The target was a tail assembly chaperone from Nocardia farcinica, or possibly one domain of it. Its binding site was a largely helical surface, bordered by loops, that mixed nonpolar and polar side chains.

Target sequence: MSRNRNRRPRPAGAPEPQDFKPKSPAEREAKGGDTVEVKFRGMTFEVAADPAKWSYWQVTQWLPSNNFANACIGLLGPGQTAKIHMRYPDLTSVGALELFSELFMEIAKATGFGNTGNS

Starting design, an 83-residue minibinder: MKKKKNKKKKRISRILKARLIMLIIFLYFLKRNPKVDSKLIKLLYSILKDWKKLAKKYGVMSDKEEKAVNSALKSVKRLLKRQ

Folding the sequences together gives this model.
Amino acid sequence: MSRNRNRRPRPAGAPEPQDFKPKSPAEREAKGGDTVEVKFRGMTFEVAADPAKWSYWQVTQWLPSNNFANACIGLLGPGQTAKIHMRYPDLTSVGALELFSELFMEIAKATGFGNTGNS
Amino acid sequence: MKKKKNKKKKRISRILKARLIMLIIFLYFLKRNPKVDSKLIKLLYSILKDWKKLAKKYGVMSDKEEKAVNSALKSVKRLLKRQ
Repeated sequence: MSRNRNRRPRPAGAPEPQDFKPKSPAEREAKGGDTVEVKFRGMTFEVAADPAKWSYWQVTQWLPSNNFANACIGLLGPGQTAKIHMRYPDLTSVGALELFSELFMEIAKATGFGNTGNS
Repeated sequence: MKKKKNKKKKRISRILKARLIMLIIFLYFLKRNPKVDSKLIKLLYSILKDWKKLAKKYGVMSDKEEKAVNSALKSVKRLLKRQ
């Protein structure tokens, strides 16, 4: 029924949080669709399951910086990345490069970008 | 010993693979933005070309990665034509 022009079928791309219709309480309680869990070195992280909802500002910082840590912090937030700082207080620069590149790959696999090869 | 050299090569392989994935994700977002700055598209092209050179230099480019980077380069060229 298309008589109501203000209500559209779901043809559009990924809607932003300002889509005007928040999910019902029951849909919010079924939270398995909002984030995916990433397990890494005995730690557990949550990241937005739909890459279309990732912040544009996060993504545009990745290319010039070539910095896996910035990518992970942007996707996880400082609260979740604080677990890494507490777990590895003596992390060297080389160790950080390895750790965050590995974590980024796990995030990429969990969110649909890891299909270029096994690792 | 050869173990140290092989360990370095494996580390480089993992880092370069992760970098390629970052570039592919970035390309995904550029393709969805019809008014992207051409300087950013040109930067992506240059970085993909450099990635390919580095992966060949270290002998770590898999067949899948070669296909992926070549496909990404084609996509970036198409984006440059839109500008």

The binder's first helix ran across the site, from the target's Leu97 and Glu98, past Phe68, Phe104 and Met105, to Trp54 and Val59. Its second helix rested against the target's Leu63. All structures and outcomes described here were predicted by computer, and binding was never measured. Each candidate was made by mutating the current lead, initially the starting design.

The first candidate carried Ile15Thr, in the first helix, where the isoleucine lay against the target's Leu97. The modelled interaction got weaker, and the binder could no longer be placed reliably. Threonine is smaller and more polar than isoleucine, so it probably made a poorer partner for a leucine.

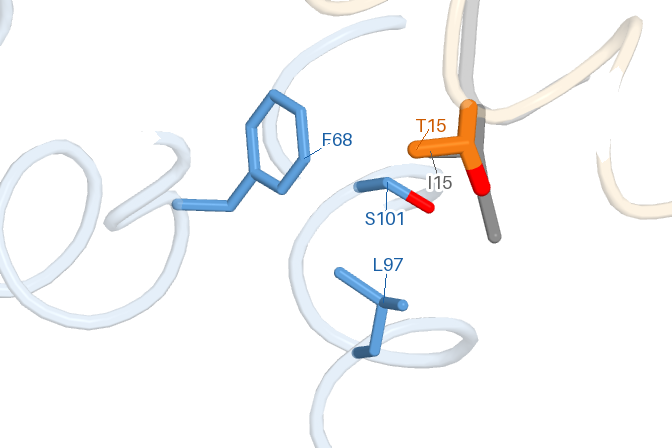
Ile15Thr, with the old side chain in gray, the new one in orange, and the target's Phe68, Leu97 and Ser101 in blue. Dashes in these pictures mark polar contacts in a single prediction; only those that persist from model to model count as bonds in the text.

Arg11Lys and Met22Phe came next, both in the first helix. Arg11 formed a salt bridge with the target's Glu98, while Met22 sat among the target's Trp62, Phe68 and Phe104. The modelled interface deteriorated, leaving the binder's position uncertain. A rigid ring may have fitted that aromatic cluster less well than flexible methionine, although the shorter lysine could also have been responsible.

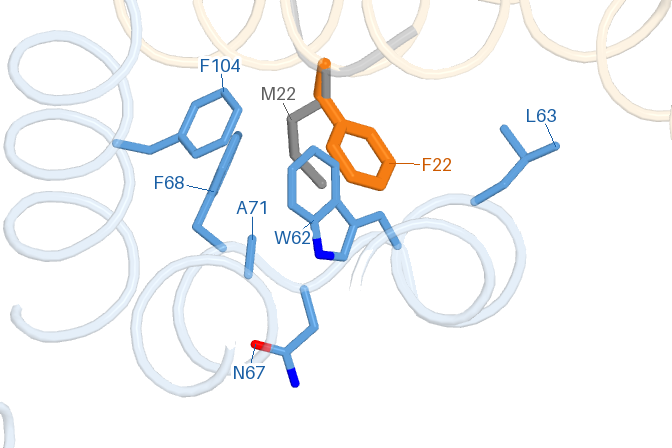
Met22Phe superimposed on the earlier design's pose, near the target's Trp62, Phe68 and Phe104.

Another candidate combined Tyr28Phe in the first helix with Ile47Gln in the second. The tyrosine touched the target's Phe113, and the isoleucine its Leu63. The modelled interaction got stronger, and this became the current lead. Phe28 kept the contact with Phe113 and also reached the target's Pro51, while Gln47 stayed against Leu63. Removing the hydroxyl plausibly suited the ring's nonpolar neighbours, but neither mutation was tested alone.

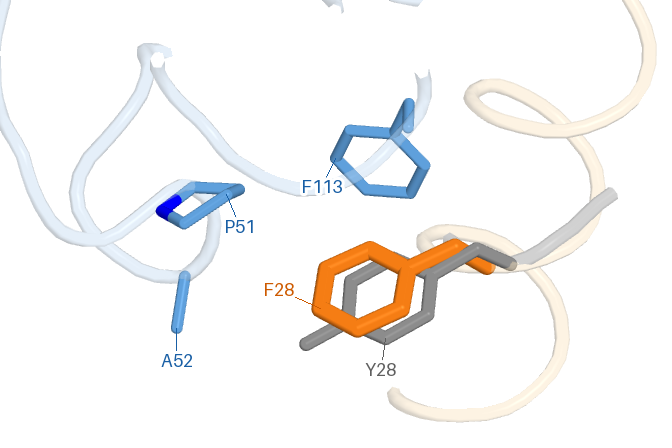
Tyr28Phe beside the target's Pro51, Ala52 and Phe113.

Arg19Asn and Phe28Lys both altered the first helix. Arg19 hydrogen-bonded to the target's Asn66 and the backbone of its Leu63, and Phe28 met the target's Pro51 and Phe113. The modelled interface deteriorated sharply. Asn19 kept only the bond to Asn66, and Lys28 only the contact with Phe113. Asparagine was probably too short to replace arginine, and lysine lacked the flat face of a ring.

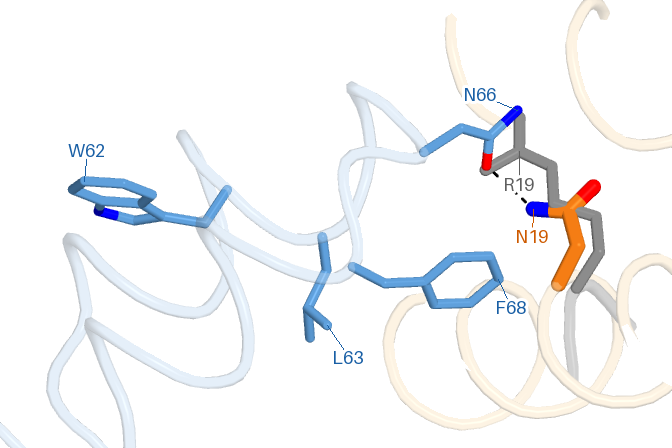
Arg19Asn with the target's Trp62, Leu63, Asn66 and Phe68.

Leu20Met was paired with Leu43Tyr. Leu20, in the first helix, had no consistent partner on the target, whereas Leu43, in the second, leaned on the target's Leu63. The result was a weaker modelled interaction. Met20 remained unengaged, and Tyr43 switched to the target's Pro64, touching it and hydrogen-bonding to its backbone. A new hydrogen bond need not repay the loss of nonpolar packing, which may have been the case here.

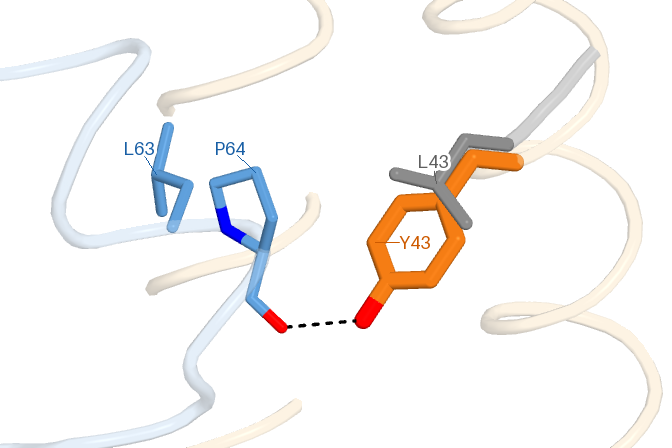
Leu43Tyr next to the target's Leu63 and Pro64.

The next candidate carried Phe29Tyr in the first helix and Asn33His in the following loop. Phe29 rested on the target's Trp54 and Val59, and Asn33 grazed its Tyr56. The modelled interface deteriorated. Tyr29 kept its partners and bonded to the backbone of the target's Pro51, and His33 settled against Tyr56. However, the binder's Phe28 lost Pro51 and its Leu43 lost the target's Leu63, which perhaps outweighed the gains.

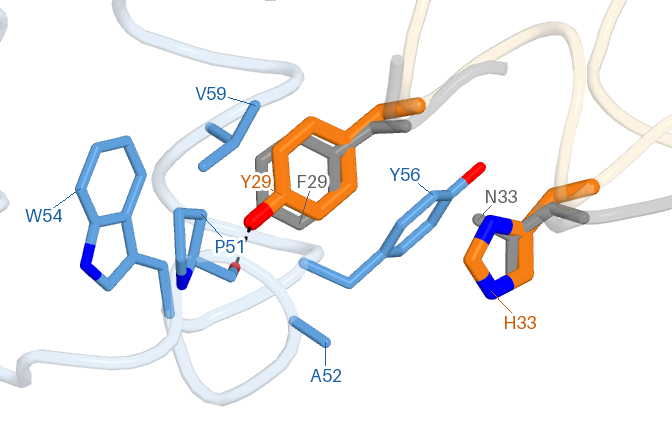
Phe29Tyr and Asn33His among the target's Pro51, Trp54, Tyr56 and Val59.

Met22Ile and Ile25Arg lay a turn apart on the first helix. Met22 contacted the target's Trp62, Phe68 and Phe104, and Ile25 its Trp54, Phe104 and Phe113. The modelled interaction became much weaker, and no dependable arrangement of the complex emerged. Burying a charge in a nonpolar patch is costly, making arginine a natural suspect, though branched isoleucine may also have fitted poorly.

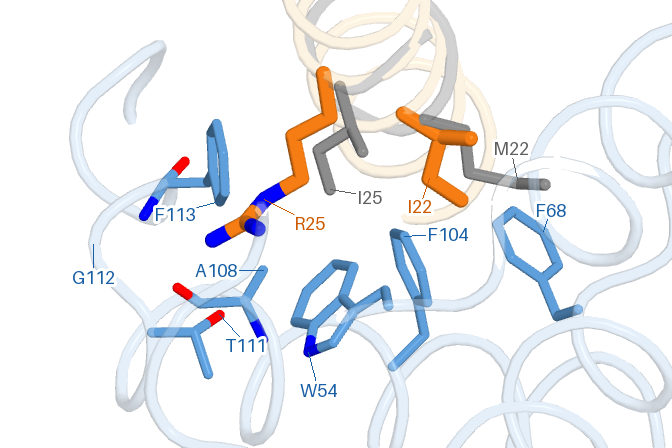
Met22Ile and Ile25Arg overlaid on the earlier design's pose, with the target's Trp54, Phe68, Phe104 and Phe113.

Ala18Met, in the first helix, came with Glu65Ser, in the third. The alanine faced the target's Phe68 and Met105, and the glutamate touched its Gly117. A large deterioration of the modelled interface followed. Both positions kept their partners and Met18 added the target's Ser101, but the binder's Ile15 and Leu43 lost the target's Leu97 and Leu63, respectively. The longer side chain may have wedged the helix out of position.

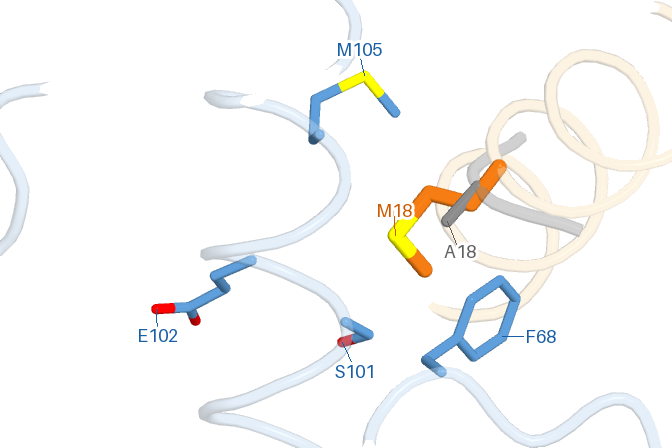
Ala18Met facing the target's Phe68, Ser101 and Met105.

Ile15Phe, on its own, replaced the isoleucine beside the target's Leu97. The modelled interaction weakened. Phe15 reached the target's Phe68 as well as Leu97, while the binder's Leu43 came off the target's Leu63. Since threonine had also fared worse, this position seemed to prefer a nonpolar side chain of moderate size.

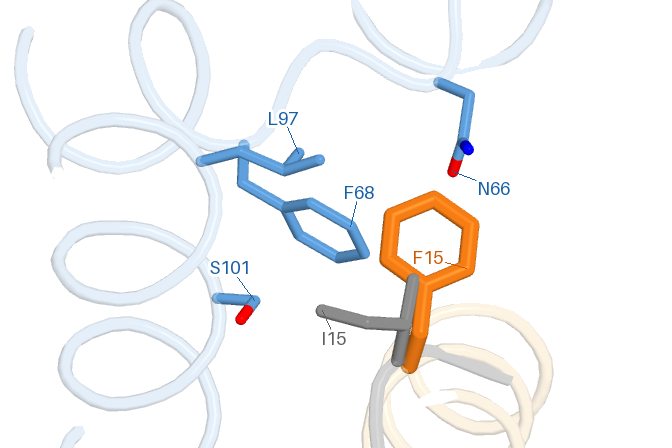
Ile15Phe near the target's Phe68, Leu97 and Ser101.

Leu20Tyr and Leu44Glu were tried together. Leu20 made no lasting contact with the target, and Leu44, in the second helix, touched the target's Leu63. The modelled interaction stayed about the same, so the current lead was retained. Neither new residue engaged the target steadily, while the binder's Met22 and Ile25 picked up Leu63 amid other shifts. That rearrangement may have compensated for the missing leucine.

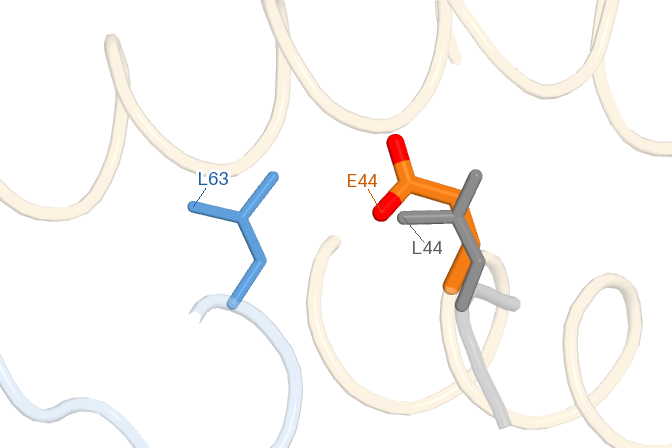
Leu44Glu and the target's Leu63.

Phe26Val changed a first-helix residue that lay across the target's Val59, Thr60 and Leu63. The modelled interface improved greatly, and the candidate became the current lead. Val26 kept Val59 and Leu63 but exchanged Thr60 for the target's Trp62. Elsewhere, the binder's Phe29 gained the target's Tyr56, and its Gln47 hydrogen-bonded to the backbone of Leu63. As the only mutation, valine earned the credit, probably because its smaller bulk let the helices seat more snugly.

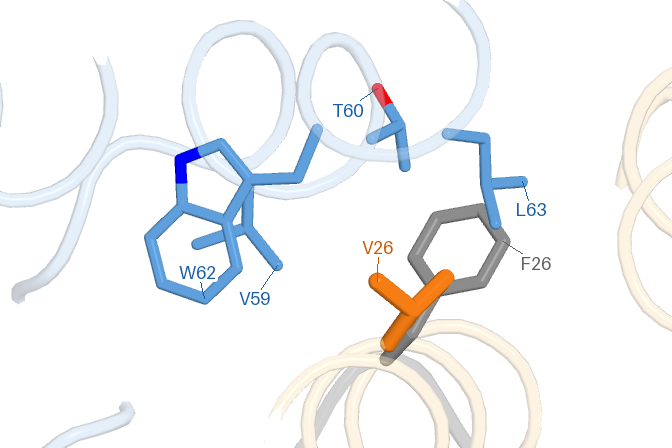
Phe26Val against the target's Val59, Thr60, Trp62 and Leu63.

Ala18Gly was then combined with Leu44Val. In the current lead, Ala18 touched the target's Phe68, Ser101 and Met105, and Leu44 its Leu63. The modelled interaction got far weaker. Both smaller residues only brushed the target, and the binder's Arg19 lost its hydrogen bond to the target's Asn66. Glycine removes a packing methyl group and tends to destabilize helices, so it was the likelier cause, though it was not tested separately.

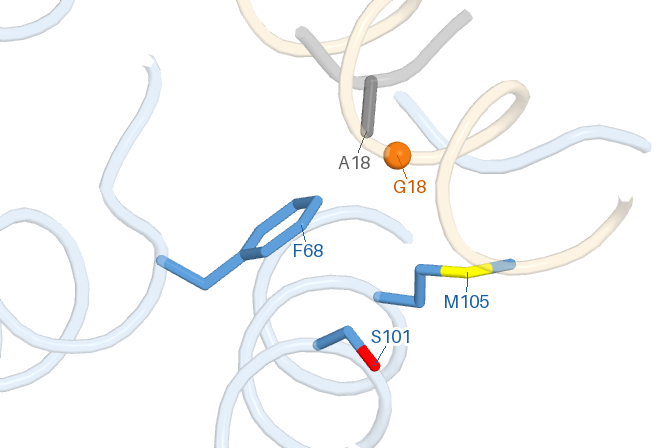
Ala18Gly opposite the target's Phe68, Ser101 and Met105.

Leu40Asn replaced a second-helix leucine that rested on the target's Thr60. The modelled interface was essentially unchanged, and the mutation was not kept. Asn40 touched the target's Leu63 instead, suggesting that this position could trade one contact for another at little cost.

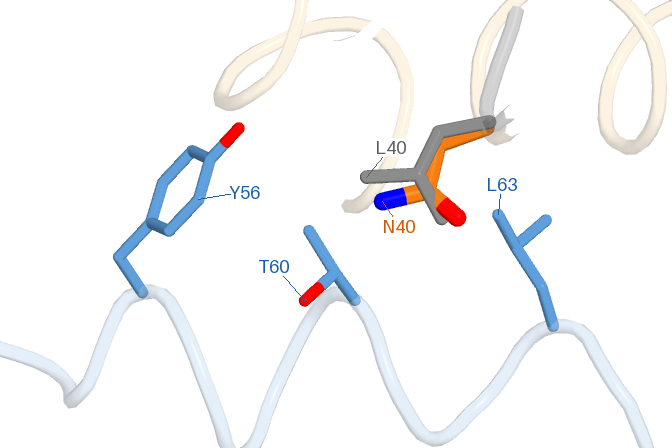
Leu40Asn with the target's Tyr56, Thr60 and Leu63.

The following candidate carried Ile21Val and Gln47Leu. Ile21, in the first helix, met the target's Met105, while Gln47 touched the target's Leu63 and bonded to its backbone. The modelled interaction held about level, and the current lead stood. Val21 contacted Met105 and the target's Thr116, and Leu47 stayed on Leu63 without the hydrogen bond. Either that bond mattered little or the mutations offset each other.

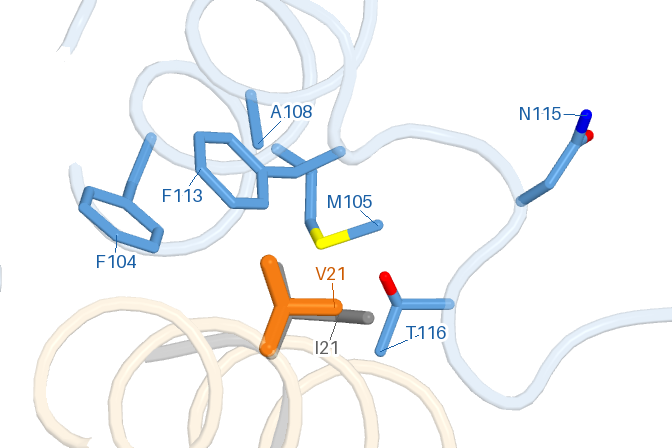
Ile21Val among the target's Phe104, Met105, Phe113 and Thr116.

Met22Lys was paired with Phe29Tyr. Met22 occupied the cluster formed by the target's Trp62, Phe68 and Phe104, and Phe29 touched its Pro51, Trp54, Tyr56 and Val59. The modelled interface deteriorated severely, with no trustworthy placement of the binder. A charge among those aromatic rings was a likely cause, although Tyr29 had also appeared in an earlier, weaker candidate.

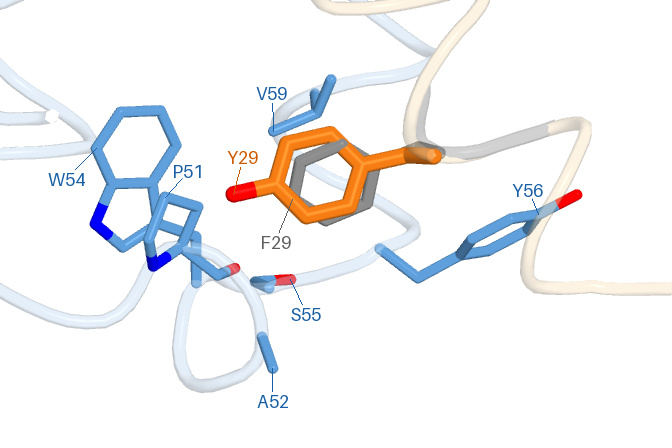
Phe29Tyr superimposed on the earlier design's pose, beside the target's Pro51, Trp54, Tyr56 and Val59.

Arg14Gln and Ala18Ile both fell in the first helix. Arg14 skimmed the target's Glu102, and Ala18 faced its Phe68, Ser101 and Met105. The modelled interaction weakened greatly. Gln14 still only skimmed Glu102, while Ile18 kept the alanine's partners and added the target's Phe104. The contacts alone did not explain the decline, but, as with methionine, the space may have been too tight for a larger residue.

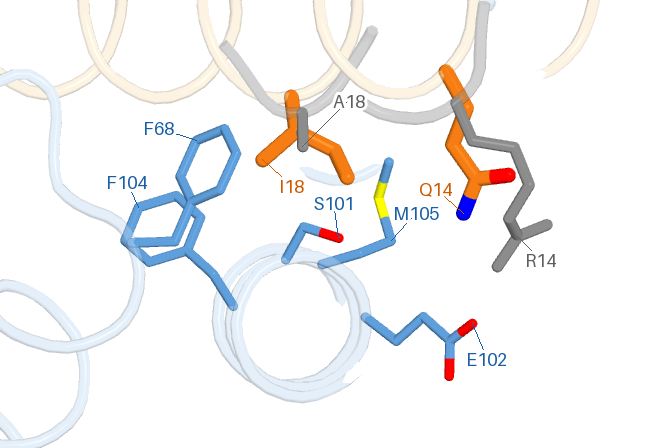
Ala18Ile and Arg14Gln near the target's Phe68, Ser101, Glu102, Phe104 and Met105.

Lys39Ser altered a second-helix residue with no regular contact on the target. There was no appreciable change in the modelled interaction, and the mutation was set aside. Ser39 did not engage the target either, consistent with a position outside the interface.

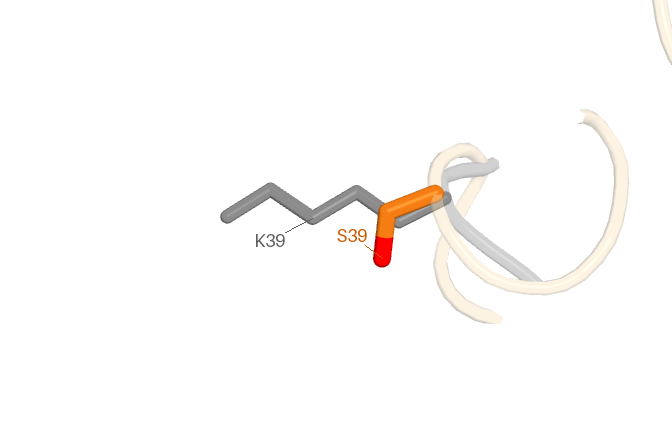
Lys39Ser, with no target residue near enough to be drawn.

Phe29His came together with the loop mutation Val36Pro. Phe29 lay against the target's Pro51, Trp54, Tyr56 and Val59, and Val36 lightly touched Tyr56. The modelled interface improved, making this the current lead. His29 hydrogen-bonded to the backbone of Pro51, kept the other partners and added the target's Ala52. Pro36 remained marginal, but the binder's Asn33 gained a hydrogen bond to Tyr56. Tyrosine had made the same backbone bond in a weaker candidate, so histidine's smaller ring may have mattered, or proline may have steadied the loop.

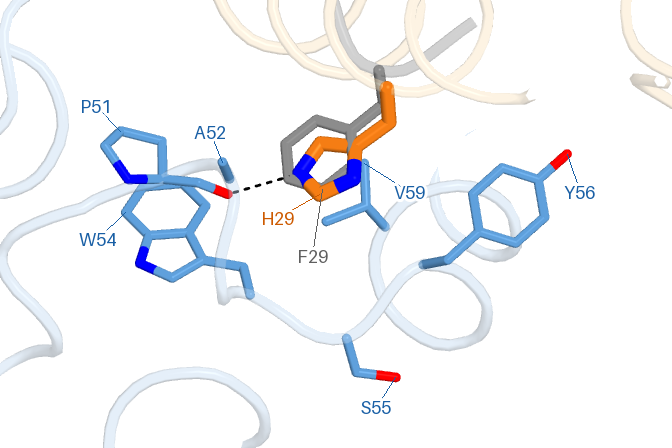
Phe29His among the target's Pro51, Ala52, Trp54, Tyr56 and Val59.

That candidate was the best overall, carrying Phe26Val, Tyr28Phe, Phe29His, Val36Pro and Ile47Gln. Its modelled interaction was much stronger than that of the starting design, and its interface was predicted with confidence.

Final sequence: MKKKKNKKKKRISRILKARLIMLIIVLFHLKRNPKPDSKLIKLLYSQLKDWKKLAKKYGVMSDKEEKAVNSALKSVKRLLKRQ

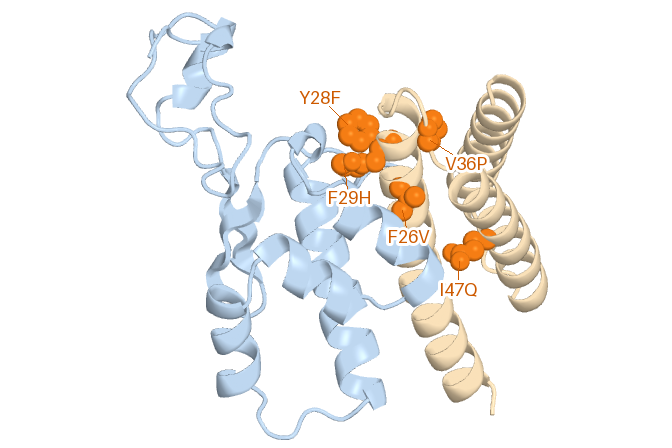
The whole final complex, with the target in pale blue, the binder in pale orange, and side chains that differ from the start as orange spheres.

For this target, the predictions favored a binder whose first helix presented a closely fitted, mostly nonpolar face. Ile15 suited the target's Leu97, Ala18 fitted against its Phe68 and Met105, and Met22 and Ile25 filled the aromatic surface around its Phe104. The clearest single gain came from compact valine at position 26, beside the target's Val59, Trp62 and Leu63. Near the target's Pro51, the favored binder residues were Phe28 and His29, though each arrived with a second mutation.

Around that face, the favored design kept Arg11 paired with the target's Glu98, Arg19 bonded to its Asn66, and Leu43 against its Leu63. Binder positions 39, 40 and 47 appeared more tolerant. The predictions argued against threonine or phenylalanine at position 15. With the caution due to paired mutations, they also argued against positive charges at 22, 25 or 28, a short side chain at 19, a bulky ring at 22 or 43, tyrosine at 29, and residues either larger or smaller than alanine at 18.